Substitutions in a minibinder against a fungal SnoaL-like domain

Target, a SnoaL-like domain-containing protein from Dikarya (possibly one domain of it): MSEYTSTREGYQKSMEESLGGRPEDAAVYSEKTAMPSFYHVFNGKKLSLEEYTKGNAEWRSKISDYKPVVHEFLRSGDQLAARMDGTIKVDGVETYFESFMFAKVNDNGKLEYLIERSVWGPPGQDPEHGAQ

Starting minibinder, 74 residues: SESELRFAMLDKNGNPVFAFVYENKNDPDIADIEIEIIVKNEPELYEFTYPLEEDDDEESLADLVMELVDEISQ

Predicted starting complex, target first:
Amino acid sequence: MSEYTSTREGYQKSMEESLGGRPEDAAVYSEKTAMPSFYHVFNGKKLSLEEYTKGNAEWRSKISDYKPVVHEFLRSGDQLAARMDGTIKVDGVETYFESFMFAKVNDNGKLEYLIERSVWGPPGQDPEHGAQ
Amino acid sequence: SESELRFAMLDKNGNPVFAFVYENKNDPDIADIEIEIIVKNEPELYEFTYPLEEDDDEESLADLVMELVDEISQ
Repeated sequence: MSEYTSTREGYQKSMEESLGGRPEDAAVYSEKTAMPSFYHVFNGKKLSLEEYTKGNAEWRSKISDYKPVVHEFLRSGDQLAARMDGTIKVDGVETYFESFMFAKVNDNGKLEYLIERSVWGPPGQDPEHGAQ
Repeated sequence: SESELRFAMLDKNGNPVFAFVYENKNDPDIADIEIEIIVKNEPELYEFTYPLEEDDDEESLADLVMELVDEISQ
């Protein structure tokens, strides 16, 4: 059973691990957290598990100092909702983000899908909404 | 501008909704409203403009968005 989807603290740890570590270990994270049929709707674009995993691997190769903070976390039955924000350095440039997430969790604690809206921008400026 | 309002909710059918309210680029007395609703895993984007009133604040704009979402949702 994954504790990653049961509590705010567990989900915080999952978010830290999602983009933490080596690019080649992105698949380990995906297998630990997501069903084979998983899809990620990210800012309106639907990504398969394979695309999600590749994306995470690419991000891991570009980023440092990833510091997400999960503020709200709600779990009711198989439904999960969360909001997080924080900072991340992309190729050495500090960026602010805020993400809103809705997910469905199966009986084994793995995600069937993650629907996410994320806003990104320089610290101290308004992030562009709807920007890719 | 720091006047942006961002939030998420579920519509009356349980669909995820992401909402953004921001100042119109051409007229600061107009708010642009973007509402994205995820229906059967497909995004539907709705856009509105709203002439701001002097007593509008984050709460009144959030109420407006919730009314718009209710009208959009079947």

The site lay mostly on target strands, where hydrophobic Phe100, Phe102, Ile115 and Val119 sat alongside charged Glu98 and Arg117, with a loop carrying Asp126, Pro127 and His129 nearby. The binder faced it with its own strands. All structures and binding effects here were computed, and confirming them would take experiments. Each step was made on the baseline, the best design up to that point. Residues below belong to the binder unless assigned to the target.

Step 1, p.Phe7Tyr, changed a first-strand residue that grazed target Phe100. Predicted binding was reduced, and Phe7 stayed. The variant could not be placed reliably on the target. The added hydroxyl may have been unwelcome in nonpolar surroundings, though so faint a contact explained little.

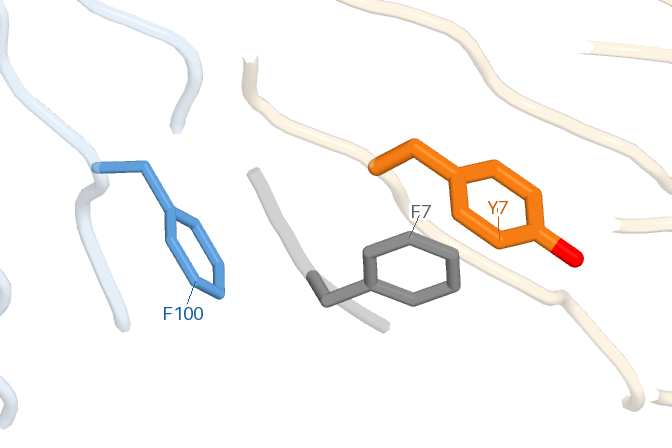
Binder p.Phe7Tyr beside target Phe100, with the old side chain gray, the new one orange and target residues blue. Dashes in these pictures mark polar contacts in a single prediction; the text counts only contacts that most of the models share.

In step 2, p.Glu4Leu replaced a first-strand glutamate at the fringe of target Asp126, Pro127 and His129. This improved predicted binding and became the baseline. Leu4 made no lasting target contact, but neighboring Ser3 now rested against target Asp126. Removing a negative charge plausibly let this end of the binder settle nearer the aspartate.

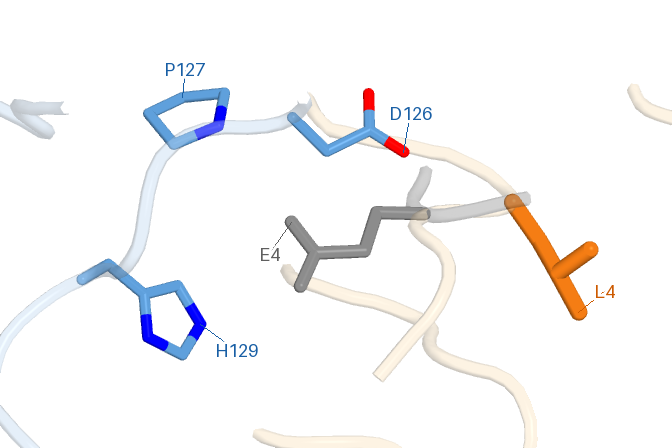
Binder p.Glu4Leu with target Asp126, Pro127 and His129.

Step 3 was p.Met9Phe, where the first-strand methionine only brushed target Phe102. Predicted binding was greatly reduced, so Met9 was kept. No dependable bound arrangement emerged. A rigid ring may not have fitted where a flexible chain had.

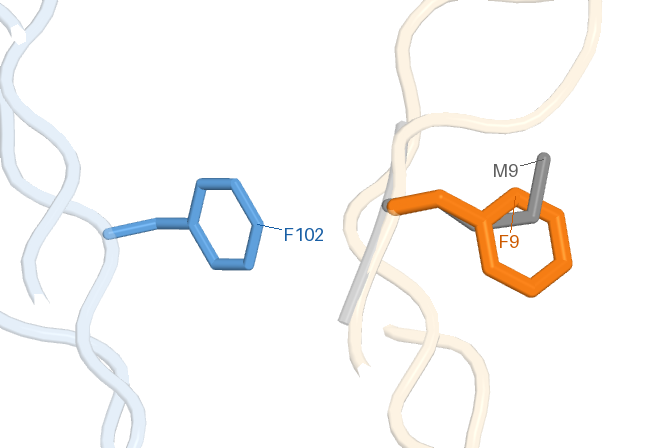
Binder p.Met9Phe with target Phe102.

Step 4 brought p.Phe20Ile to the second strand, whose Phe20 ring lay against target Arg117, Val119 and His129. The result was a large reduction in predicted binding, and the baseline stood. The binder's placement became uncertain. A flat ring can lie along arginine and histidine side chains, and the shorter, branched isoleucine probably could not span the same surface.

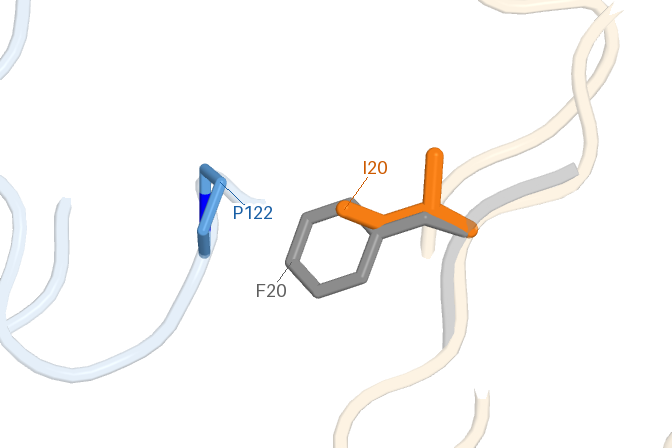
Binder p.Phe20Ile with target Pro122, the baseline superposed on the variant.

Step 5 combined p.Arg6Ile and p.Tyr22Leu. First-strand Arg6 had formed a salt bridge with target Glu98 and touched target Pro127, while second-strand Tyr22 leaned on target His129 and hydrogen-bonded to it. Predicted binding was sharply reduced, and neither was kept. There was no trustworthy complex to inspect. Aliphatic side chains could supply neither polar interaction, a likely cost that could not be divided between the two.

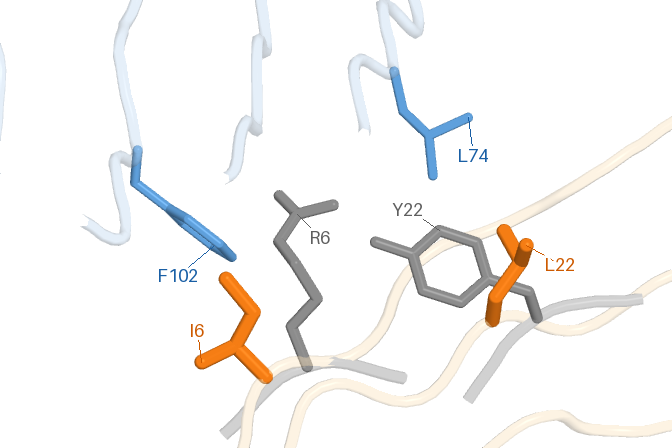
Binder p.Arg6Ile and p.Tyr22Leu with target Leu74 and Phe102, the baseline superposed on the variant.

Step 6 paired p.Arg6Leu with p.Phe20Leu, altering the partner of target Glu98 and the ring against target Arg117, Val119 and His129. The pair strongly reduced predicted binding and was dropped. The binder found no clear position. Loss of the salt bridge, the aromatic face or both could have been responsible.

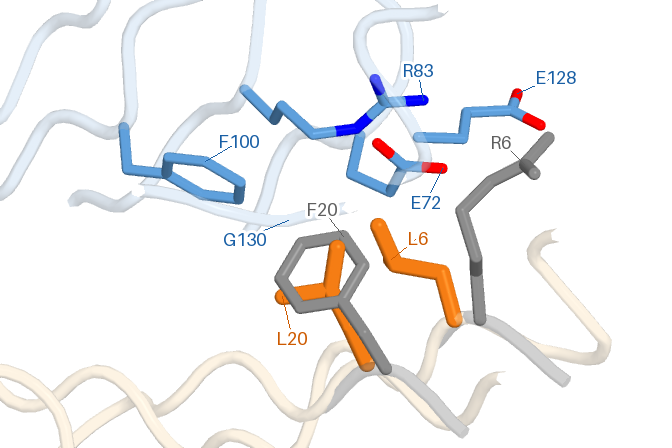
Binder p.Arg6Leu and p.Phe20Leu with target Glu72, Arg83, Phe100 and Glu128, the baseline superposed on the variant.

In step 7 the substitutions were p.Glu2Lys and p.Phe7Met. Glu2, in a loop, sat close to the like-charged target Asp126, and Phe7 still grazed target Phe100. Predicted binding was greatly improved, and both entered the baseline. Lys2 had no steady partner, Met7 kept the light contact with target Phe100, and Asn41 gained one with target Val41. Relief of charge repulsion seemed a likelier reason than any new salt bridge, although neither substitution was tested alone.

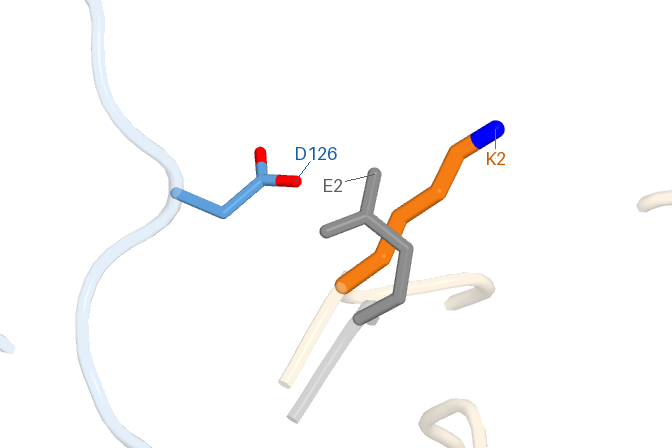
Binder p.Glu2Lys with target Asp126.

Step 8 introduced p.Tyr22Phe and p.Glu34Phe. Both Tyr22 and third-strand Glu34 had rested on target His129, the tyrosine also making a hydrogen bond. Predicted binding was much reduced, leaving the baseline as it was. The new contacts could not be defined reliably. The missing hydroxyl may have mattered, or an extra ring may have crowded the target loop.

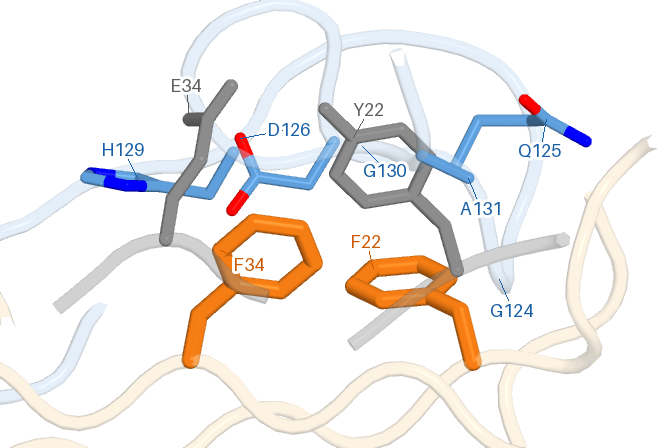
Binder p.Tyr22Phe and p.Glu34Phe with target Gln125, Asp126, His129 and Ala131.

Step 9 made p.Phe18Ile and p.Ile38Val. Second-strand Phe18 had contacted target Phe100, Phe102, Ile115 and Arg117, and third-strand Ile38 also met target Ile115. With predicted binding heavily reduced, both were discarded. No convincing binding mode remained. Both replacements were hydrophobic but smaller, which suggested that this patch needed filling as well as nonpolar character.

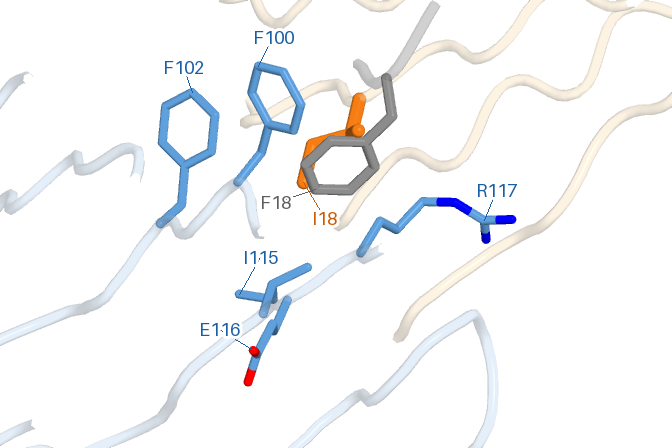
Binder p.Phe18Ile with target Phe100, Phe102, Ile115, Glu116 and Arg117.

Step 10 joined p.Glu34Gln to p.Leu45Glu. Glu34 lay against target His129, whereas fourth-strand Leu45 had no persistent target contact. Predicted binding improved, and the pair was carried forward. Gln34 only skimmed target Arg117 and His129, and Glu45 found no regular partner. These contacts did not explain the gain or show which substitution produced it.

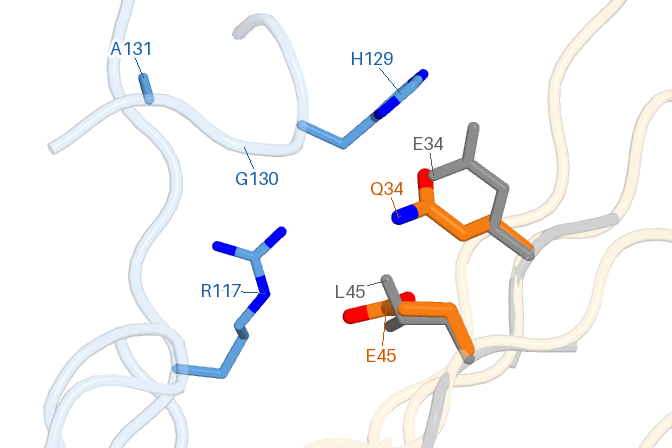
Binder p.Glu34Gln and p.Leu45Glu with target Arg117, His129, Gly130 and Ala131.

Step 11 placed p.Pro16Met and p.Phe20Tyr in the second strand. Pro16 had sat against target Phe102 and Ile115, and Phe20 against target Arg117, Val119 and His129. A steep reduction in predicted binding followed, and the baseline was retained. The modelled complex was unreliable. Methionine may have disturbed a compact fit set by proline, or the tyrosine hydroxyl may have lacked room.

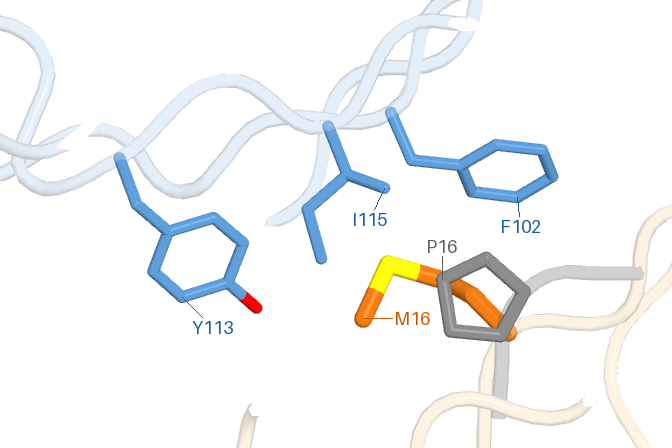
Binder p.Pro16Met with target Phe102, Tyr113 and Ile115.

In step 12, p.Phe18Lys exchanged a ring that by then touched target Phe100, Phe102, Ile115, Glu116 and Arg117. Predicted binding was severely reduced, and Phe18 remained. The variant had no well-defined position on the target. Lysine would probably have buried a charge among hydrophobic groups, close to the positive target Arg117, while giving up the ring's broad packing.

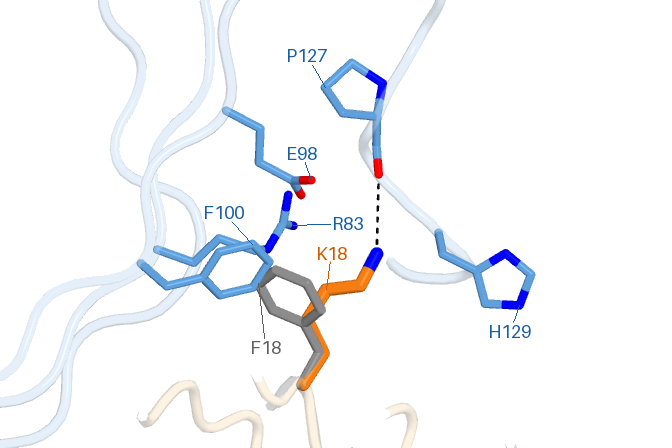
Binder p.Phe18Lys with target Arg83, Glu98, Phe100, Pro127 and His129, the baseline superposed on the variant.

Step 13 comprised p.Lys2Tyr and p.Ala8Ile. Lys2 made marginal contact with target Asp126 in this baseline, and first-strand Ala8 nestled against target Phe100 and Phe102. Together they greatly reduced predicted binding, and neither was adopted. The bound geometry was left in doubt. Isoleucine could well have overfilled a space suited to a methyl group, though an effect of Tyr2 was not excluded.

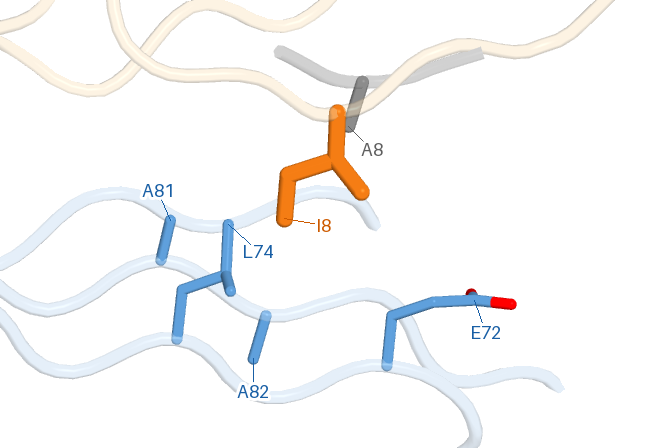
Binder p.Ala8Ile with target Glu72, Leu74, Ala81 and Ala82, the baseline superposed on the variant.

Step 14 coupled p.Phe18Met, over the target's hydrophobic patch, with p.Pro43Asn, where the fourth-strand proline met target Gly44. Predicted binding was reduced by a wide margin, so both were set aside. No credible placement resulted. Methionine may have covered the patch less well than a ring, and losing proline may have loosened the interface's edge.

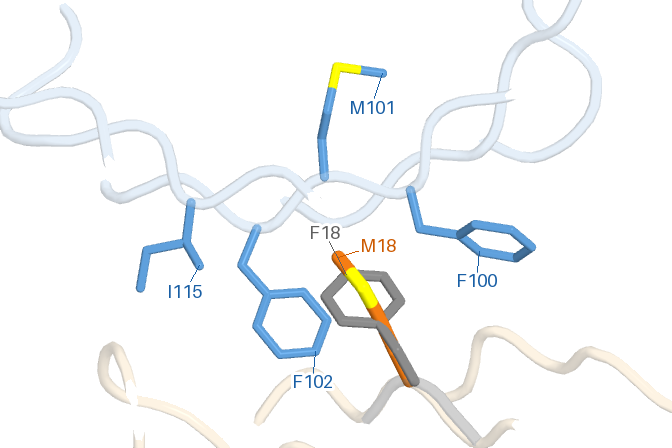
Binder p.Phe18Met with target Phe100, Met101, Phe102 and Ile115, the baseline superposed on the variant.

Step 15, p.Ala62Val, altered a helix residue with no stable target contact. Predicted binding was essentially unchanged, and the baseline kept Ala62. Valine did not engage the target either, presumably because the position lay away from the site.

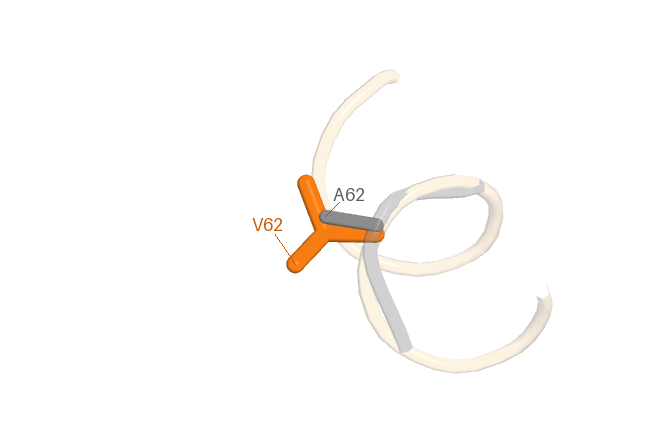
Binder p.Ala62Val, with no target residue near enough to draw.

Step 16 applied p.Met9Phe and p.Tyr22Ser. Met9 lightly touched target Phe102, and Tyr22 lay on target His129. Predicted binding was strongly reduced, and the baseline held. The variant's contacts were too uncertain to interpret. Because p.Met9Phe alone had caused a large loss in step 3, the cost of Ser22 could not be judged.

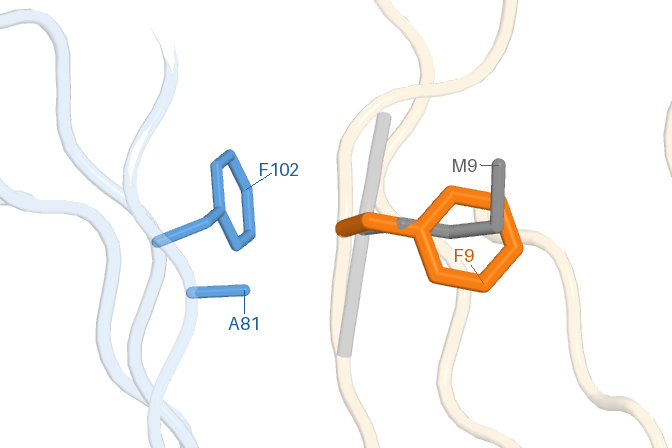
Binder p.Met9Phe with target Ala81 and Phe102, the baseline superposed on the variant.

The best design was the baseline from step 10, carrying p.Glu2Lys, p.Glu4Leu, p.Phe7Met, p.Glu34Gln and p.Leu45Glu. Its predicted binding was greatly improved over the start, and its interface was modelled with confidence.

Final minibinder: SKSLLRMAMLDKNGNPVFAFVYENKNDPDIADIQIEIIVKNEPEEYEFTYPLEEDDDEESLADLVMELVDEISQ

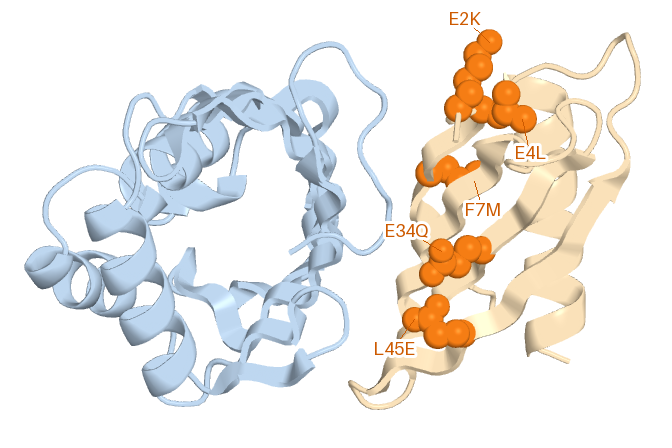
The final complex, with the target pale blue, the binder pale orange and side chains that differ from the start as orange spheres.

The predictions favored a binder with Phe18 over target Phe100, Phe102 and Ile115, and Phe20 against target Arg117, Val119 and His129. Single substitutions supported both rings, and every variant lacking either fared far worse. Small Ala8, compact Pro16 and aliphatic Leu10 and Ile38 completed the hydrophobic face. Around it, Arg6 and Glu36 formed salt bridges with target Glu98 and Arg117 respectively, Tyr22 lay on target His129, Asn41 hydrogen-bonded to target Tyr39, and Pro43 met target Gly44. These supporting positions were changed only in pairs or not at all, so their individual needs were less certain.

Near target Asp126, which the Ser3 backbone hydrogen-bonded in the final design, the predictions favored nonacidic residues at positions 2 and 4. They disfavored tyrosine at 7, phenylalanine at 9, lysine at 18 and isoleucine at 20, and, on paired evidence only, added bulk at 8 and the loss of Arg6 or Tyr22.